# Mutating a minibinder against an SMI1/KNR4 family protein

The target was an SMI1/KNR4 family protein from Herbidospora, or possibly one domain of it.

Target sequence: MTSWDDLLQAVSRRAGDKRGAGEAGVRLLEERLGVRLPPDYREFLTVTGGWNPDTPMCPPLRPPAQVGWTRDVDPDLAEGWGDDLPPVPDEEYFLYGPEQDCALHFRSEYLRDTLHVSDWDDGQVVLLNPRIVSPGGEWEAWDYANWHPGAVRYRSFRELLEVVYADGLAQPN

Starting binder sequence: MYEELFEKYRDKEIYEIYKELFRRLNKEKGGKISNKISTPISKLDIKARLGNEKAAEVLIKILEEAEDVDGIEEELKKYK

This is the structural model for those sequences.
């Protein structure tokens, strides 16, 4: 089992330029966004500065300068769903893991408030949801795709990275 | 009743057709088709799963017959 810090150092080495955004770079992003970032994602940016694993189903994770709110950087996504779907109650929404249905348990009303942290690749994008925050300060993380429609949700950025980016993490580079 | 169609849609074979079509279209459009096309289809899928028979019919027809985004747009117009 690899610690989060060890995993991030390995990713940083494979990403070429071995320096992440550093504390200063992450603070500039937080000032621009007006929030404190969730701890695991904050550490990811500090150490790696973004990451393109060049691997199918692993959308490139953006450097801080390209990260922004979905309402700002992808307004068609933020606004396109409207409000004509029935609400998803908490007892259905907070089913993480195998009981989750990416379509039926999707709350599109959160989209505009998400943080857009990856490029679009193969119809897939990674979003972080500050509307759902764990006691440890982690934001819900979304694997959104137009081909499994809606979002597969994870409790944190770290959880999402370890599952969705598993093939990228396994590459020898 | 759309339980039979919805169960067929939930069948792995139909869902793989969904994924294959959209992944091909995304590649043809530089990584992603327009949200103006994909978002209505995602909504059709949700409505079909919730029991909307017309949404299921439109979605299944798109998955079985559409070859490009123009064909998808034609079918979406019929849903209105």
């Amino acid at each position: 089992m690899t610690s989060w810090d060890d995993l991030l150092q390995a990713v940083s080495r494979r990403a070429g330029d071995k320096r992440g955004a550093g504390e200063a770079g992450v603070r500039l992003l937080e000032e621009r966004l007006g929030v404190r970032l969730p701890p695991d994602y904050r550490e990811f940016l500090t150490v790696t500065g973004g990451w393109n694993p060049d691997t199918p189903m692993c959308p490139p994770l953006r450097p801080p300068a390209q990260v922004g709110w979905t309402r700002d950087v992808d307004p068609d996504l933020a606004e396109g769903w409207g409000d004509d779907l029935p609400p998803v109650p908490d007892e259905e929404y907070f089913l993480y893991g195998p009981e989750q249905d990416c379509a039926l348990h999707f709350r599109s009303e959160y989209l505009r408030d998400t943080l857009h942290v990856s490029d679009w690749d193969d119809g897939q994008v990674v979003l972080l949801n500050p509307r759902i925050v764990s006691p440890g300060g982690e934001w819900e993380a979304w694997d959104y795709a137009n081909w499994h429609p809606g979002a597969v949700r994870y409790r944190s950025f770290r959880e999402l990275l370890e599952v969705v980016y598993a093939d990228g993490l396994a590459q020898p580079n | 009743m759309y339980e039979e169609l919805f169960e067929k849609y939930r069948d792995k074979e139909i869902y793989e057709i969904y994924k294959e079509l959209f992944r091909r279209l995304n590649k043809e459009k530089g990584g992603k088709i327009s949200n103006k096309i994909s978002t209505p289809i995602s909504k059709l899928d949700i409505k079909a799963r919730l029991g909307n028979e017309k949404a299921a019919e439109v979605l299944i027809k798109i998955l079985e017959e559409a070859e490009d985004v123009d064909g998808i747009e034609e079918e979406l117009k019929k849903y209105k």

All structures and changes in binding described here were predicted by computation, and none was measured.

Step 1. The Arg23Met/Asn26Ala variant was predicted to bind far less strongly than the starting design, which remained the current lead. In the binder's second helix, Arg23 had formed a salt bridge with target Asp122 and rested on Trp147, while Asn26 had touched target Asp122 and Gly123 and hydrogen-bonded to Asn146. Neither nonpolar replacement kept a steady contact, and the binder's loop residue Gly31 lost its backbone hydrogen bonds to target Asp122 and Gly123. The cost could not be divided between the two mutations.

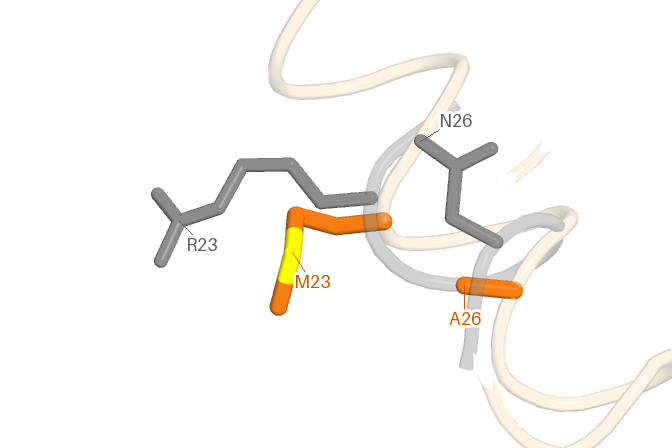
Arg23Met/Asn26Ala, with the old binder laid onto the new pose, old side chains gray and new ones orange; target residues, blue in other close-ups, are too distant to be drawn. Only one of the repeated predictions is pictured each time, with dashes for its possible hydrogen bonds; only those that persist from model to model count as bonds in the text.

Step 2. With Thr39Ile/Lys43Tyr, both in the third helix, the modelled interaction suffered. Ile39 lay against target Gly80 and Trp81, as threonine had. Tyr43 touched target Trp81 and Leu85 and hydrogen-bonded to Asp84 and the Gly82 backbone, but gave up lysine's salt bridge to Asp84 and its bond to the Trp81 backbone. Losing the charge pair may have mattered, though neither mutation was tested alone.

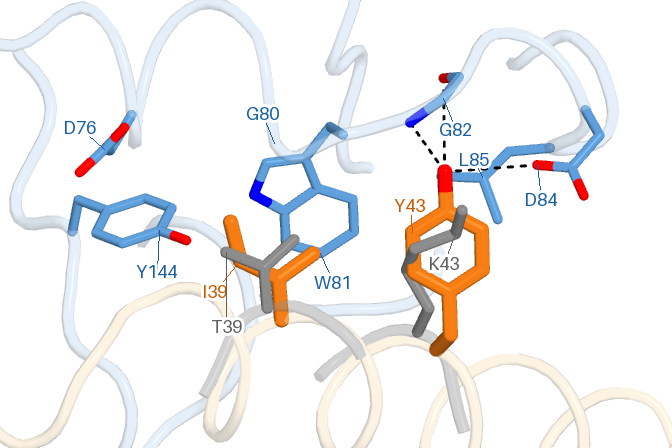
Thr39Ile/Lys43Tyr, with target Gly80, Trp81, Gly82, Asp84 and Leu85.

Step 3. Once Asn35Tyr was made, the binder was expected to grip the target far more loosely than the current lead. Asn35, in the third helix, had hydrogen-bonded to target Asp74 and touched Asp76 and Leu77. Tyrosine reached target Trp120 as well but lost the hydrogen bond, and binder Asn26 lost its own bond to target Asn146. The added packing apparently could not replace these polar links.

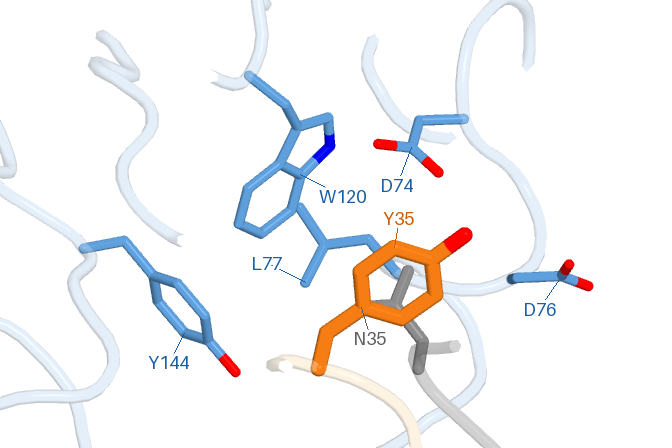
Asn35Tyr, with target Asp74, Asp76, Leu77 and Trp120.

Step 4. The predicted affinity of the Asn35Trp variant came out far behind the current lead. Tryptophan also traded the bond to target Asp74 for contact with Trp120. The binder's neighboring loop let go, with Gly31 losing its backbone bonds and Lys32 leaving target Trp120. Together, the two aromatic variants suggested that position 35 needed its hydrogen bond more than extra bulk.

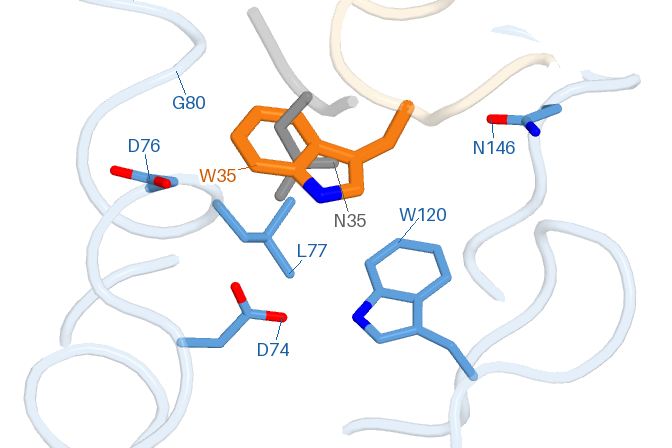
Asn35Trp, with target Asp74, Asp76, Leu77 and Trp120.

Step 5. According to the model, Arg49Asp likely diminished binding greatly. Arg49, in the third helix, had formed a salt bridge with target Asp101 and lain against Ala103 and Leu104. The variant could not be placed reliably on the target, so its contacts were unknown. Putting a negative charge where a positive one had faced Asp101 plausibly turned attraction into repulsion.

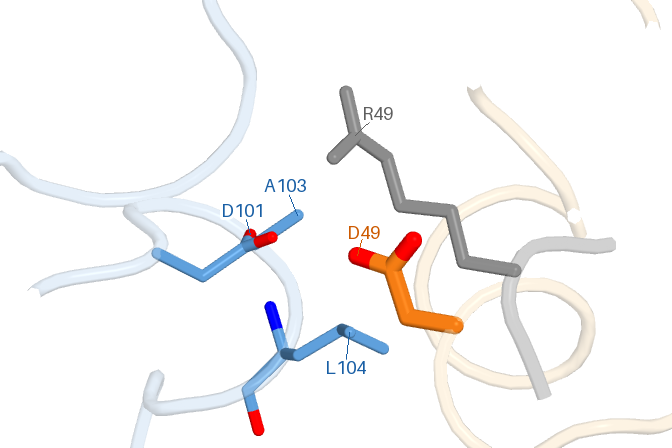
Arg49Asp, laid onto the earlier design's pose, with target Asp101, Ala103 and Leu104.

Step 6. The Arg49Lys variant was computed to bind about as strongly as the current lead, which was kept. Lysine preserved the salt bridge to target Asp101 and the contact with Leu104, giving up only Ala103. Set beside the aspartate result, this suggested that a long, positively charged side chain mattered more than arginine itself.

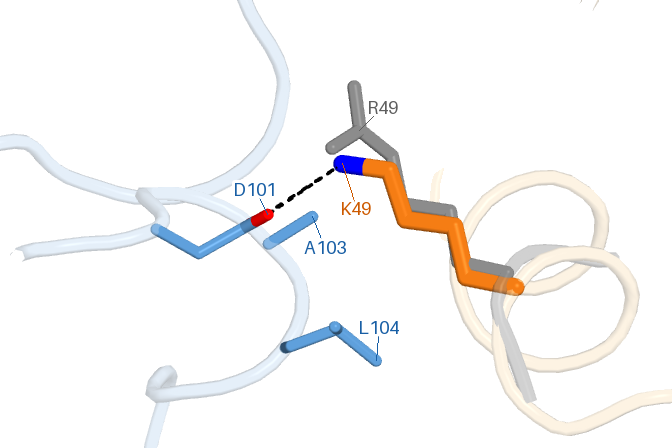
Arg49Lys, with target Asp101, Ala103 and Leu104.

Step 7. With Lys32Ile, the predicted interaction suffered badly. This loop lysine had rested on target Trp120, and isoleucine touched both Trp120 and Asp121. However, binder Gly31 lost its backbone bonds to target Asp122 and Gly123, and binder Asn26 drew away from Asp122. A branched, hydrophobic side chain may have fitted the loop poorly beside this acidic stretch.

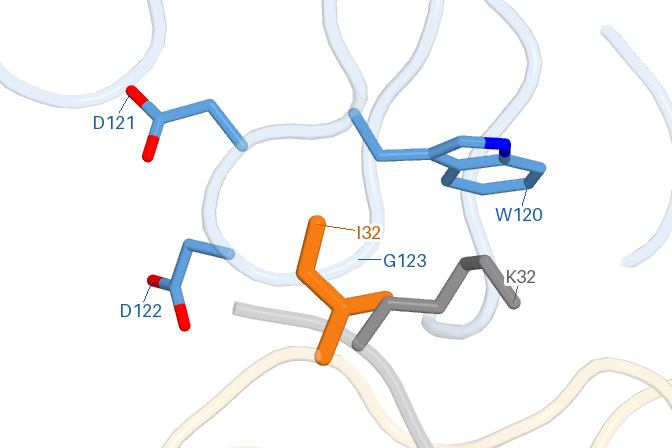
Lys32Ile, with target Trp120, Asp121, Asp122 and Gly123.

Step 8. Once Tyr18Phe/Ser38Gln was made, the modelled grip was far looser than the current lead's. Tyr18, in the second helix, had lain against target Trp147 and Pro149, whereas phenylalanine only grazed Asn146. In the third helix, Gln38 extended serine's contact with target Asn146 to Tyr144 and Ala145, hydrogen-bonding to the latter's backbone. Meanwhile, binder Asn26 lost its bond to target Asn146, and binder Gly31 its bond to target Asp122. Either mutation could have been responsible.

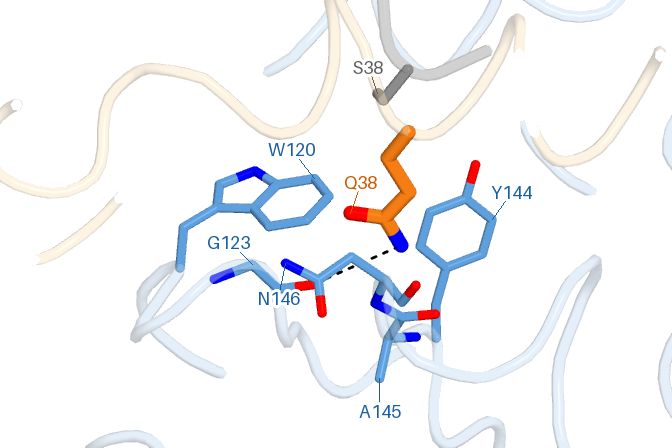
Ser38Gln in the double variant, with target Tyr144, Ala145 and Asn146.

Step 9. The predicted affinity of the Asp45Met variant came out ahead, and it became the current lead. Both residues at this third-helix position rested on target Pro149, and binder Arg49 lost its contact with target Ala103, so the contacts alone did not explain the gain. Methionine probably suited the nonpolar proline ring better than a carboxylate, which is costly to shield from water.

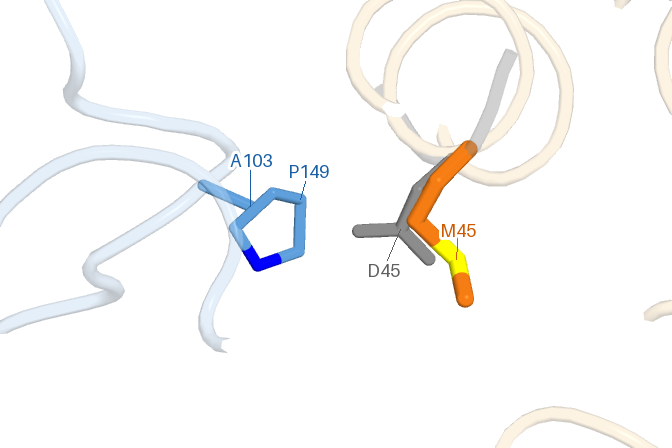
Asp45Met, with target Ala103 and Pro149.

Step 10. By the model's account, Phe22Ser likely weakened binding relative to the new lead. In that design, Phe22 of the second helix had lain against target Asn146. Serine hydrogen-bonded to the same residue, while binder Asn26 lost touch with target Gly123. The new bond seemingly did not repay the loss of a large ring's packing.

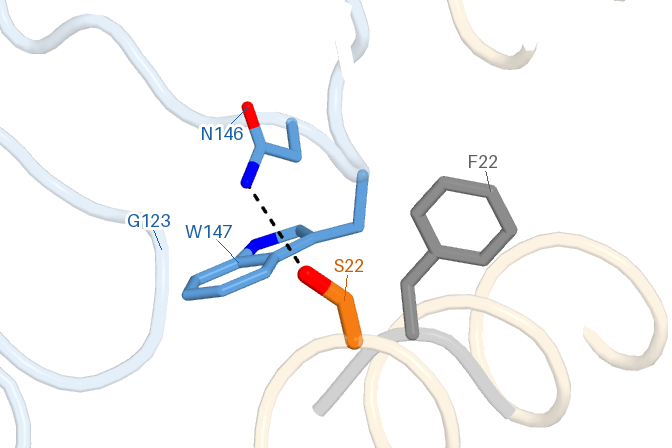
Phe22Ser, with target Gly123, Asn146 and Trp147.

Step 11. The Asn26Ala variant was predicted to bind less strongly than the current lead. Alanine still touched target Asp122 but lost Gly123 and the hydrogen bond to Asn146. Binder Ser38 picked up a bond to that asparagine, apparently without making up the difference. Tested alone, this mutation indicated that the Asn26 amide contributed in its own right.

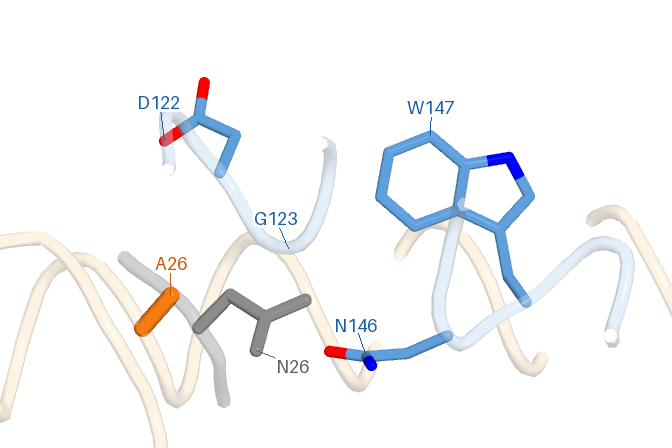
Asn26Ala, with target Asp122, Gly123, Asn146 and Trp147.

Step 12. With Asn26His/Lys32Leu, the computed interaction suffered. His26 only brushed target Asp122 and made no bond to Asn146, while Leu32 lost lysine's contact with target Trp120. The backbone bonds of binder Gly31 disappeared, as did a salt bridge between binder Lys36 and target Asp76. This echoed earlier changes at both positions, though neither mutation could be singled out.

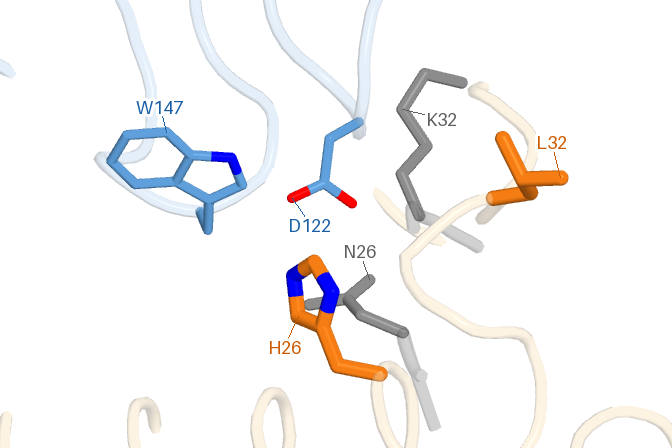
Asn26His/Lys32Leu, with the old binder laid onto the new pose, and target Asp122 and Trp147.

Step 13. Once Tyr15Trp/Thr39Ile was made, the binder was expected to grip more tightly, and this variant became the current lead. Tyr15, in the second helix, had only skimmed target His148 and Pro149, and tryptophan made no lasting contact. Ile39 kept target Gly80 and Trp81 and added Leu77, which binder Asn35 no longer touched. Binder Phe22 also gained target Trp147. Isoleucine plausibly suited its hydrophobic surroundings, but it had also appeared in the unfavorable pair of step 2, and credit could not go to either mutation alone.

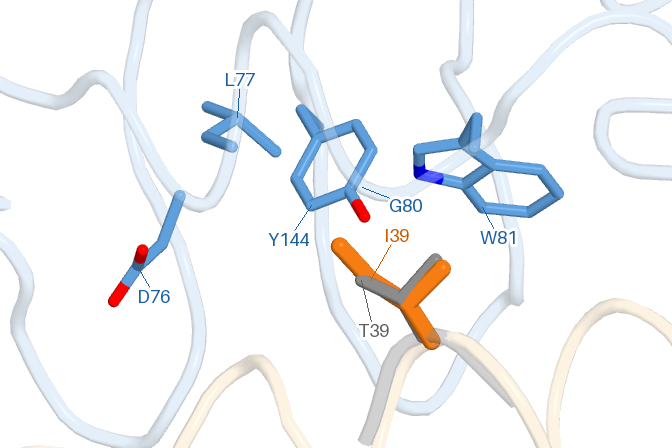
Thr39Ile in the double variant, with target Leu77, Gly80 and Trp81.

Step 14. The modelled affinity of the Asn35Thr variant came out behind the current lead. The shorter threonine lost the hydrogen bond to target Asp74 and scarcely reached Asp76 and Leu77, although binder Tyr18 gained contact with target Trp147 and Pro149. Small and large replacements had now both forfeited that bond, suggesting that asparagine's reach and amide group were what counted.

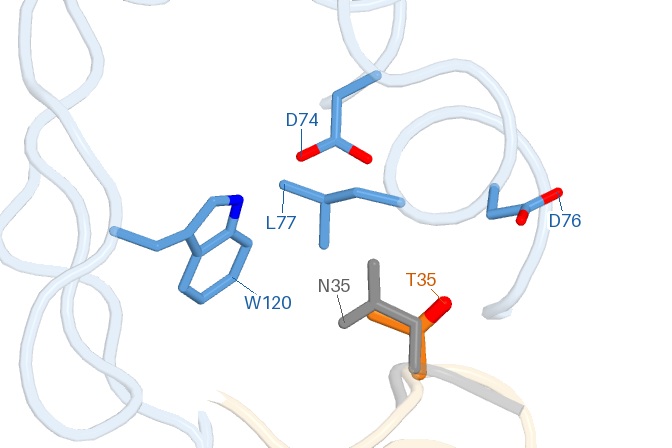
Asn35Thr, with target Asp74, Asp76 and Leu77.

Step 15. From what the model indicated, Asn26Met likely reduced binding sharply. Methionine touched target Asp122 but lost Gly123 and could not supply the hydrogen bond to Asn146. The binder's loop also loosened, with Gly31 losing its bond to target Asp122 and Lys32 leaving target Trp120. As with alanine and histidine, the missing link to Asn146 was a plausible cause.

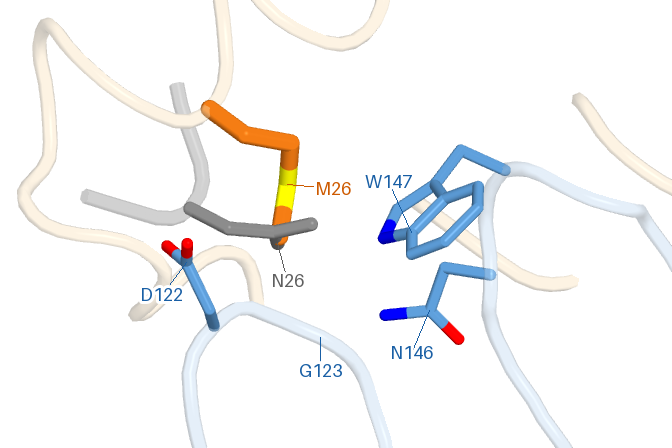
Asn26Met, with target Asp122, Gly123, Asn146 and Trp147.

The best design overall was the lead from step 13, carrying Tyr15Trp/Thr39Ile/Asp45Met. It was predicted to bind far better than the starting design, with a confidently modelled interface.

Final binder sequence: MYEELFEKYRDKEIWEIYKELFRRLNKEKGGKISNKISIPISKLMIKARLGNEKAAEVLIKILEEAEDVDGIEEELKKYK

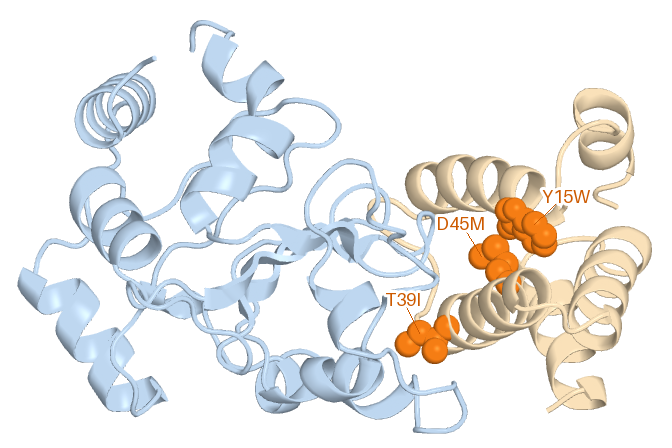
The final complex, with the target pale blue, the binder pale orange and the side chains that differ from the start as orange spheres.

The predictions favored a third helix with hydrophobic side chains facing the target's nonpolar surface. Methionine at binder position 45, against target Pro149, was the only single mutation to improve predicted binding. Ile39, over target Leu77, Gly80 and Trp81, was favored only in combination with Trp15. Binder Ile46 and Leu50, never varied, covered target Trp81, Leu85, Pro86, Ala103 and Leu104 between them. Positive charges bordered this surface, with arginine or lysine at position 49 facing target Asp101, and binder Lys43 and Lys47 facing target Asp84.

Elsewhere, the predictions favored precise polar contacts: asparagine at binder position 26 for target Asn146, and at position 35 for target Asp74. They also favored the large ring of binder Phe22 beside target Asn146 and Trp147, and a loop in which Lys32 rested on target Trp120 while Gly31 paired with the backbone of target Asp122 and Gly123. Every variant reported to lose one of those backbone bonds fared worse. The changes to avoid, on these predictions, were a negative charge at position 49, a branched hydrophobic residue at 32, a small residue at 22, and trading either asparagine's hydrogen bond for extra packing.